The binder covered a largely helical surface of a serine/threonine phosphatase domain-containing protein from Thermoplasmata, where aromatic and aliphatic side chains lay among charged ones. It was a 64-residue minibinder that met this surface mainly through its second and third helices. All structures were predicted, and every outcome was computed from them rather than measured.

Target sequence: MSGHGASELEECLGEVKEIMEKEPSLVEASGRIMIAGDTHGDLKVTKAIAGRFFEEDFDYLVFLGDYIDRAPLDIGSSIHNINYLLSLKRDMPKEIILLKGNHEANYAIPCHPYVFREEVENAYPGMHEKYVEVFENMPLMVISNKVFASHGGILKGFGLRELREVDKNDLHAIESLTWSDPEFSQIFRGIGIPYGRKDLEEFLNGIGASVLIKGHDYSTNGMAIYGGKCLTIFSSRSYKDMGNSGILIAEIKSEVGGIDDVKVKNLSDGKWRDYATEIIE

Starting binder sequence: DDDDLDEIARARTRRERRRAIWRRYDRLIDDVEAGLGGDPDDIDDAWFELREYGRRLAAAFALR

Modelled complex:
């Protein structure tokens, strides 16, 4: 059932796989960084994020994972969102950093529901495995300007040297970094390794970072818990009926000594507006 | 869209040029999205052209 569009898509997927194969689990980036959280198929928001990145003076655009599943009804399928991001990654491989979320890690630790396979097979029969080959190669972590960023969590007991050696497909690393939540959040998912304030402080101190920026949890979007050391960013319209506070991104243009050095923006009425991060002790 | 090409041609700063090229790139993705379930050749043409504007975007970004 594949047409000519499937051959160009397959080529793009192969190219991105090769690019990502050369990327480490921990991407170390120096410069001005924009960070987006879960986009969950929201191509409209993803385009607004990319637009701001290209119009403003940034060096890197980091997405924290969860690009697929739960697309808004007006978009209809999450394949559009991931295809846009992968085409950007192909074309600007140094500037675009796509971290693995728990939905992209379904091949290793199943998530429920996972509707992405059906979405792919409906649009491009036979192509789902090519997407999985890309997902297997996505990095897990970014460190920049004393910020550590991942989809959901940390690796307790790891220093910077150990983080640099993490295999992108290590099951413990995937569980810890993509499924975990802070103990503060009181979320029980049946998987993941909860981390408290002391766990986070020890981890950040051990790697020379000041703040964790993560996604994963819409309910703490825009909150910097643990005295400002753990900021959650969620970047989609998903879960608005369940308390998602907005469509947020983080911007870092210099070294971060604490949460006050991180600028947060909210997309509202087609414009990016300053957002007052809620600091929780 | 010919309006996108005119915007690129009229850009007077590196920032304006980068923005104009990105807008073309963004529109080409819309063509891919709109074409799913339609003529496969149109989808492939949009993907192929997207690659060209990806190269231009990267070049414009490098000059900032």
């Amino acid at each position: 059932m594949s047409g000519h569009g499937a051959s160009e898509l397959e080529e793009c997927l192969g190219e991105v796989k090769e690019i990502m194969e050369k990327e480490p689990s921990l991407v170390e980036a120096s410069g001005r960084i924009m960070i987006a959280g879960d986009t969950h198929g929201d191509l409209k928001v993803t385009k607004a994020i990319a637009g701001r990145f290209f119009e403003e003076d940034f060096d890197y655009l980091v997405f924290l994972g969860d690009y697929i599943d739960r697309a808004p009804l007006d978009i209809g399928s999450s394949i559009h969102n991931i295809n846009y991001l992968l085409s950007l990654k192909r074309d600007m491989p140094k500037e675009i950093i796509l971290l693995k979320g728990n939905h992209e890690a379904n091949y290793a630790i199943p998530c429920h529901p996972y509707v992405f396979r059906e979405e792919v097979e409906n649009a491009y029969p036979g192509m789902h495995e090519k997407y999985v080959e890309v997902f297997e190669n996505m990095p897990l972590m970014v460190i920049s300007n004393k910020v550590f960023a991942s989809h959901g969590g940390i690796l307790k007991g790891f220093g910077l040297r150990e983080l640099r050696e993490v295999d992108k497909n290590d099951l413990h690393a995937i569980e810890s970094l993509t499924w975990s939540d802070p103990e503060f959040s009181q979320i029980f998912r049946g998987i993941g390794i909860p981390y408290g304030r002391k766990d986070l402080e020890e981890f950040l101190n051990g790697i020379g970072a000041s703040v964790l920026i993560k996604g994963h949890d819409y309910s703490t979007n825009g909150m910097a818990i643990y005295g400002g050391k753990c900021l959650t960013i969620f970047s989609s319209r998903s879960y608005k009926d369940m308390g998602n506070s907005g469509i947020l991104i983080a911007e870092i243009k210099s070294e971060v000594g604490g949460i006050d050095d991180v600028k947060v923006k909210n997309l509202s009425d087609g414009k990016w507006r300053d957002y007052a991060t809620e600091i929780i002790e | 869209d010919d309006d996108d090409l005119d915007e690129i041609a009229r850009a007077r700063t590196r920032r304006e040029r980068r923005r104009a090229i990105w807008r073309r790139y963004d529109r080409l993705i819309d063509d891919v999205e709109a074409g799913l379930g339609g003529d496969p050749d149109d989808i492939d043409d949009a993907w192929f052209e997207l690659r060209e504007y990806g190269r231009r975007l990267a070049a414009a970004f490098a000059l900032r």

The first variant carried W22Y. In the second helix, binder Trp22 had rested against target Ala50, Gly51 and Phe54 and hydrogen-bonded to Tyr84. The variant ranked lower than the start and could not be placed reliably on the target. Tyrosine's hydroxyl may have been poorly accommodated in this mostly nonpolar patch. The starting sequence remained the working design, the best so far and the basis for the next variant.

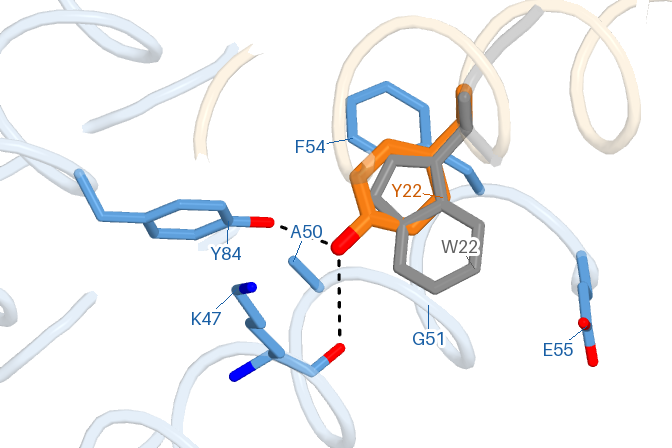
W22Y is shown near target Ala50, Gly51, Phe54 and Tyr84, with the old side chain gray, the new one orange and target residues blue. Dashes in these pictures mark polar contacts in a single prediction; the description keeps to bonds found in a majority of the models.

P40D and W47F were made together in the third helix, where Pro40 had grazed target His4 and Trp47 had lain against Glu8 and Leu9. Predicted affinity was essentially unchanged, and neither was kept. Asp40 only brushed target Ser2 and His4, while Phe47 met Gly5 and Glu8. A smaller aromatic ring thus seemed tolerable at position 47, at least in this pairing.

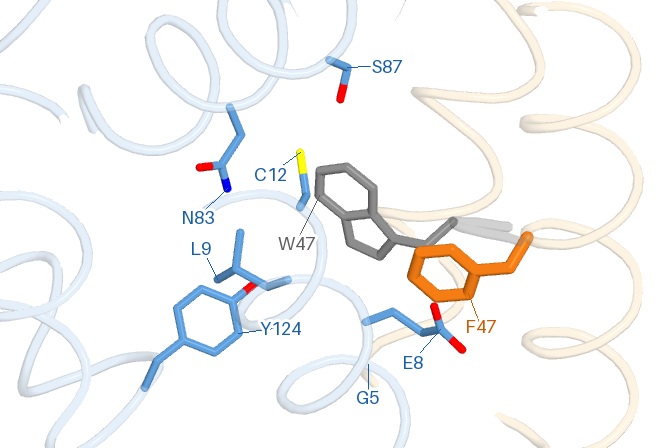
W47F is shown with target Gly5, Glu8, Leu9 and Tyr124.

Y25W altered a second-helix tyrosine that had touched target Tyr84, Ser87, Leu88 and Asp91, hydrogen-bonding to Asp91 and the backbone of Ser87 and Leu88. The calculation favored this variant, which became the working design. Trp25 gave up the backbone bonds but retained the Asp91 bond and the packing against the other residues. Its broader ring probably covered the patch better while still offering a donor to the carboxylate.

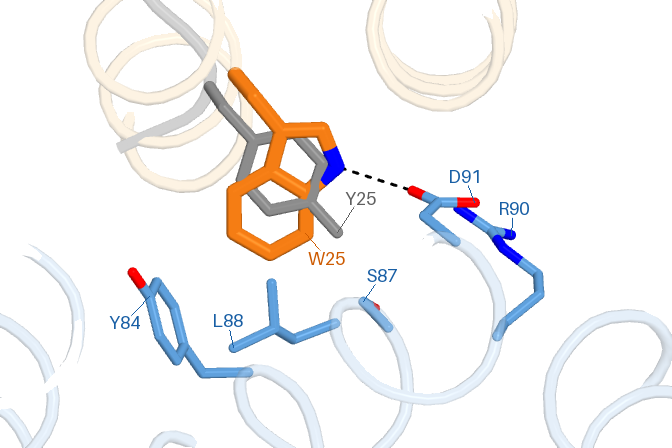
Y25W is shown beside target Tyr84, Ser87, Leu88 and Asp91.

The next variant combined R18H with W25N. Binder Arg18 had made only glancing contact with target Phe54 and Asp57, whereas Trp25 covered Tyr84, Ser87 and Leu88 and bonded to Asp91. Predicted affinity was far lower, no dependable binding mode emerged, and both were discarded. Removal of the large ring was the likelier cause, since asparagine offers little nonpolar surface, although R18H may have contributed.

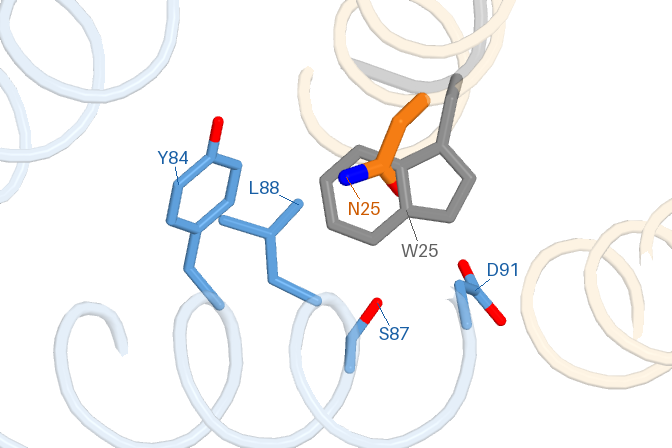
W25N is shown with target Tyr84, Ser87, Leu88 and Asp91.

W22F returned to the tryptophan that lay on target Ala50, Gly51 and Phe54 and bonded to Tyr84. This variant ranked higher and was carried forward. Phe22 preserved the nonpolar contacts without the hydrogen bond, while binder Arg18 gained contact with target Phe54 and binder Asp26 with Tyr84. A compact ring may have let the helix settle more closely. Because tyrosine differs from phenylalanine only by its hydroxyl, the two variants suggested a preference for a ring without a polar tip.

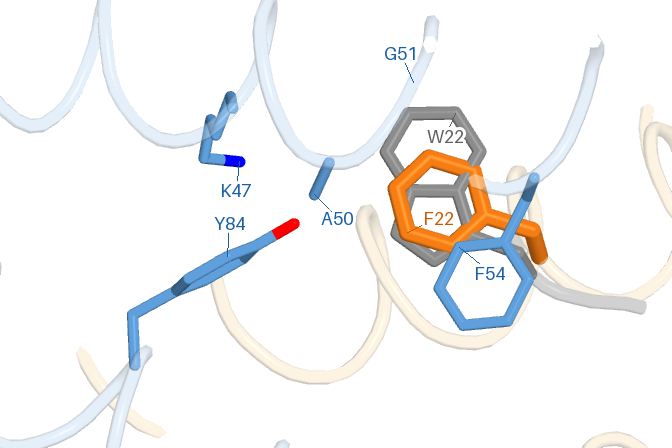
W22F is shown against target Ala50, Gly51, Phe54 and Tyr84.

I29L was paired with D44Y. Binder Ile29 had leaned on target Tyr84, and Asp44 had hydrogen-bonded to His4 while sitting near the similarly charged Glu8. The pair was disfavored by the calculation and dropped. Leu29 reached both Tyr84 and Ser87, but Tyr44 found no lasting partner, and binder Arg18 lost its hold on Phe54. Losing the aspartate's polar contact may have outweighed any relief of repulsion, though neither substitution was tested alone.

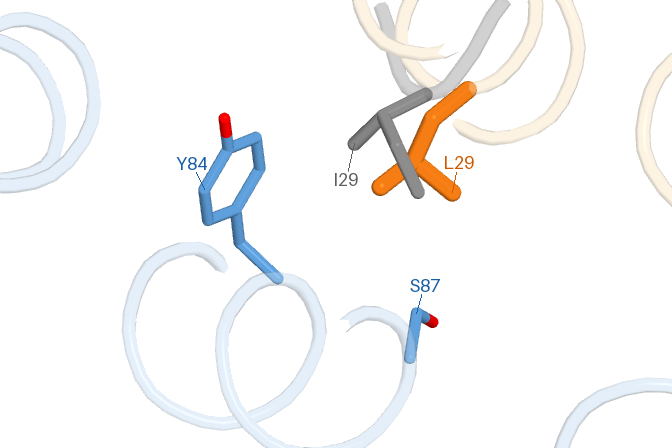
I29L is shown next to target Tyr84 and Ser87.

R19Y and G54K changed one residue in each interface helix. Arg19 had formed a salt bridge with target Glu55, and binder Gly54 had lain just within reach of Asp91. The variant ranked far lower, its position on the target was uncertain, and it was set aside. Tyrosine could not replace the charge pair, and lysine may have crowded a space suited to glycine; either could have been responsible.

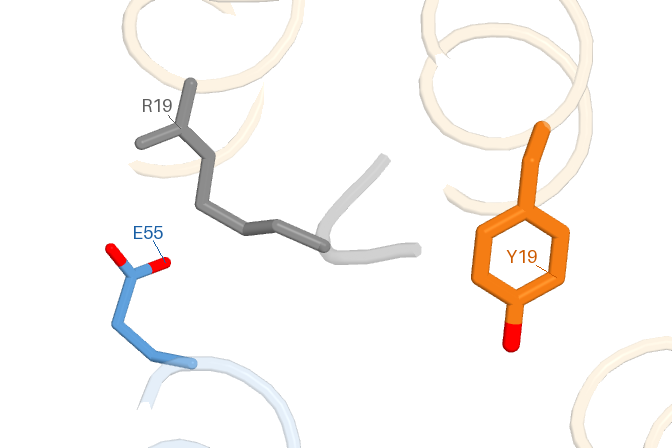
R19Y is shown near target Glu55, with the variant laid onto the earlier design's pose.

In the variant with I29E and P40G, the replaced residues had contacted target Tyr84 and His4, respectively. Predicted affinity was lower, so the working design stood. Glu29 stayed against Tyr84 and added a hydrogen bond to Ser87, but Gly40 scarcely reached His4, and binder Arg18 again lost Phe54. A charge beside the aromatic ring, or extra flexibility early in the third helix, may have cost more than the new bond supplied.

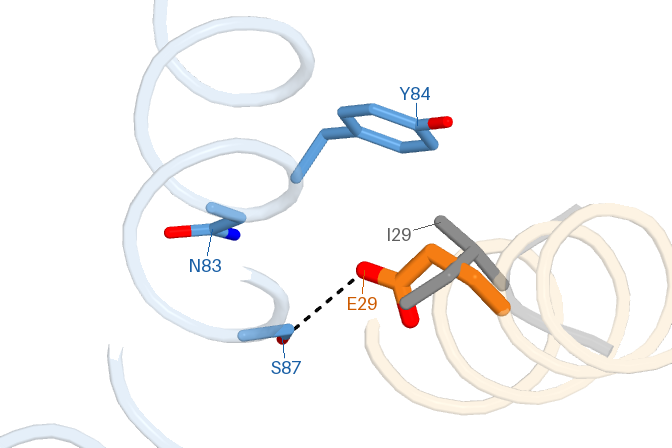
I29E is shown with target Asn83, Tyr84 and Ser87.

I29V and E33K lay one turn apart on the second helix, where Ile29 touched target Tyr84 and Glu33 hydrogen-bonded to His80. Together they ranked higher, and both entered the working design. Val29 maintained the Tyr84 contact, and Lys33 lay along target Leu43 and His80. Binder Leu36 also reached Ala123, while Ile43 and Asp44 met Gly5. Lysine's long aliphatic stem may have improved the packing, but its contribution could not be separated from valine's.

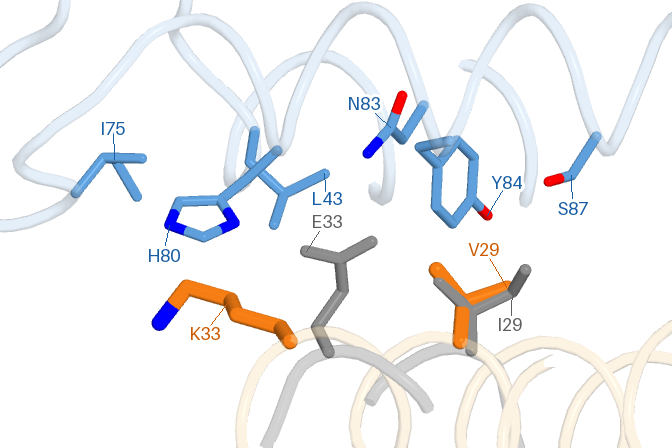
E33K and I29V are shown with target Leu43, His80 and Tyr84.

D41P replaced a residue near the start of the third helix that had no persistent contact with the target. It was strongly disfavored by the calculation and was not retained. Pro41 made no contact either, but binder Asp44 lost Gly5 and a hydrogen bond to the Ser7 backbone, and Leu36 lost Ala123. The effect was presumably indirect: a second proline immediately after Pro40 may have distorted the helix start and displaced its neighbors.

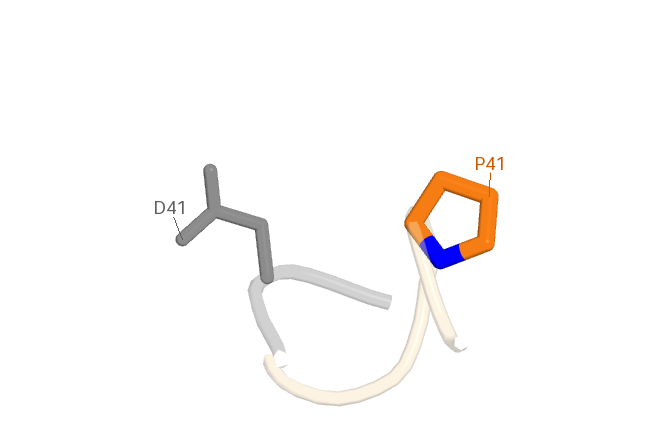
D41P is shown with the old binder laid onto the new pose, and no target residue is close enough to be drawn.

V29F and I43L were then introduced, at binder positions that had touched target Tyr84 and Gly5, respectively. Predicted affinity was higher, and the pair was adopted. Phe29 extended across target Leu43, Asn83 and Tyr84, while binder Leu43 added Tyr124 to its Gly5 contact. Each appeared to fill space that the earlier, β-branched side chain had left open, so the gain could have come from either or both.

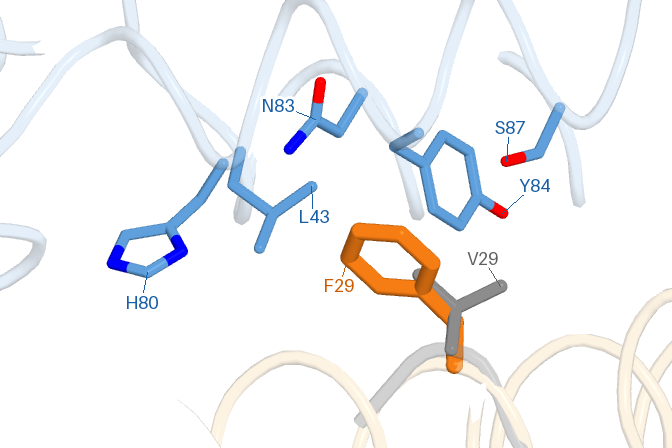
V29F is shown among target Leu43, His80, Asn83 and Tyr84.

F48R and F61W both fell in the third helix. Phe48 had rested on target Glu8, and Phe61 had sat among Phe53, Phe54, Met92 and Glu95. The calculation favored the combination, which became the working design. Arg48 formed a salt bridge with Glu8, although binder Arg51 lost its own bridge to that residue. Trp61 kept the earlier packing and hydrogen-bonded to Glu95. Both plausibly helped by giving an acidic target residue a polar partner, but neither was isolated.

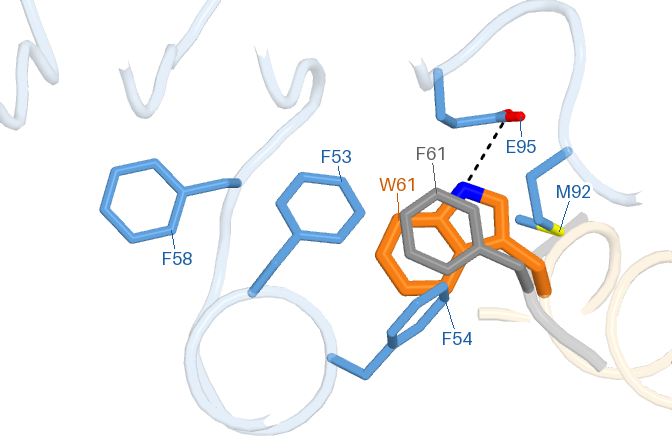
F61W is shown with target Phe53, Phe54, Met92 and Glu95.

R15Q was combined with A58S. Binder Arg15 had hydrogen-bonded to the backbone of target Glu55, and Ala58 had only skimmed Asp91 and Met92. The variant ranked level with the working design and was not taken forward. Gln15 retained just a faint contact with Glu55, Ser58 behaved much like alanine, and binder Arg19 picked up a bond to the Glu55 backbone. That exchange may have compensated for the lost arginine.

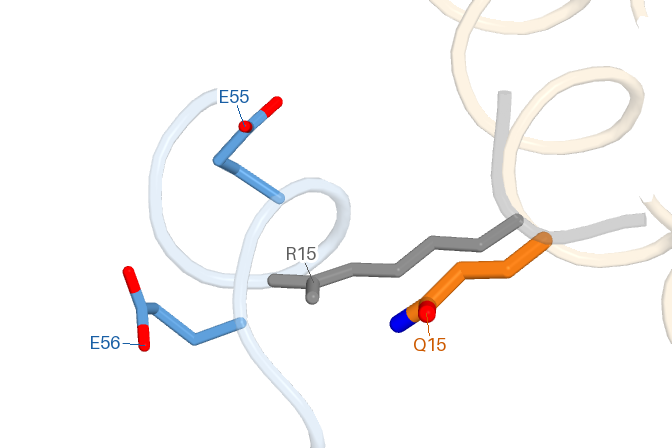
R15Q is shown near target Glu55 and Glu56.

F29L and W47N replaced aromatic residues on both helices. Phe29 had contacted target Leu43, His80, Asn83 and Tyr84, while binder Trp47 had covered Glu8, Leu9, Cys12 and Asn83 and bonded to Tyr124. Predicted affinity was much lower, the complex could not be modelled with confidence, and the pair was rejected. Removing both rings probably left too little buried surface. Asparagine was the more drastic change, but its share was unknown.

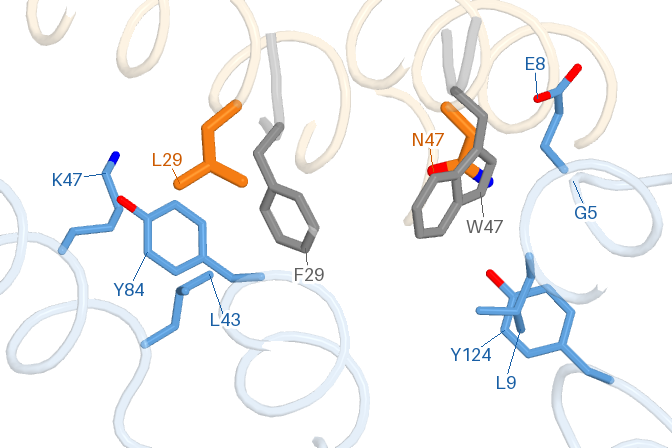
W47N and F29L are shown with target Glu8, Leu9, Leu43, Tyr84 and Tyr124.

L57Y changed a third-helix leucine that had nestled against target Phe54 and Met92. It ranked lower and was not kept. Tyr57 held no stable contact with the target, binder Phe29 lost target Leu43, and Arg51 lost its salt bridge to Glu15. The longer, polar-tipped ring probably did not fit the leucine's nonpolar niche, and new salt bridges from binder Arg14 and Arg15 did not make up the difference.

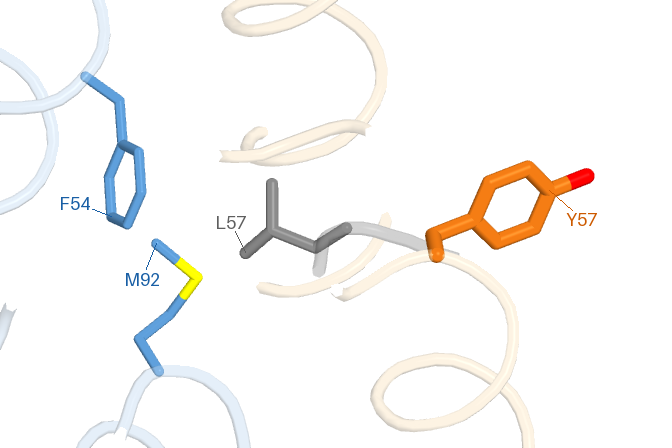
L57Y is shown beside target Phe54 and Met92.

The best design overall was the one obtained with F48R and F61W. It differed from the start by W22F, Y25W, I29F, E33K, I43L, F48R and F61W, ranked far higher, and had a confidently predicted interface.

Final binder sequence: DDDDLDEIARARTRRERRRAIFRRWDRLFDDVKAGLGGDPDDLDDAWRELREYGRRLAAAWALR

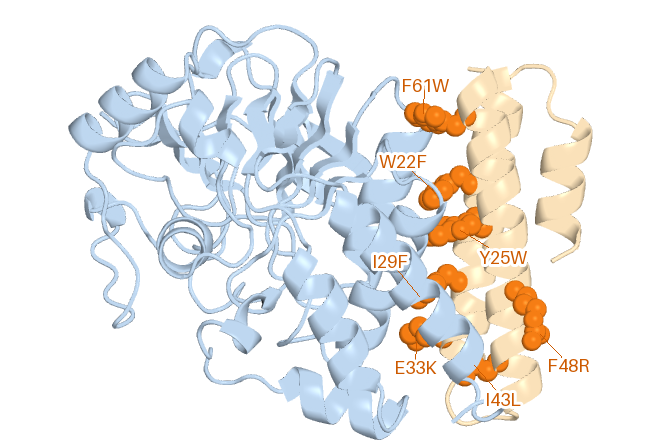
The final complex is shown with the target pale blue, the binder pale orange and the side chains that differ from the start as orange spheres.

The predictions favored a core of well-fitted nonpolar side chains. The clearest preferences, each supported by a single substitution, were phenylalanine at binder position 22 against target Ala50, Gly51 and Phe54, tryptophan at 25 over Tyr84, Ser87 and Leu88, and leucine at 57 against Phe54 and Met92. Paired substitutions supported, less directly, phenylalanine at 29 beside Tyr84, an aromatic ring at 47 by Glu8, leucine at 43 by Tyr124, and tryptophan at 61 bonding to Glu95.

Around this core, the favored design matched charges, with binder Arg19 facing target Glu55, Arg48 facing Glu8, Arg51 facing Glu15 and Asp91, and Asp26 and Asp30 facing Lys47. Binder Lys33 lay along His80, and Asp44 bonded to Ser7. The calculations argued against tyrosine at 22 or 57 and proline at 41. With less certainty, they also disfavored small polar replacements for the rings at 25 and 47, and the pairs that placed tyrosine at 44, glutamate at 29 with glycine at 40, or tyrosine at 19 with lysine at 54.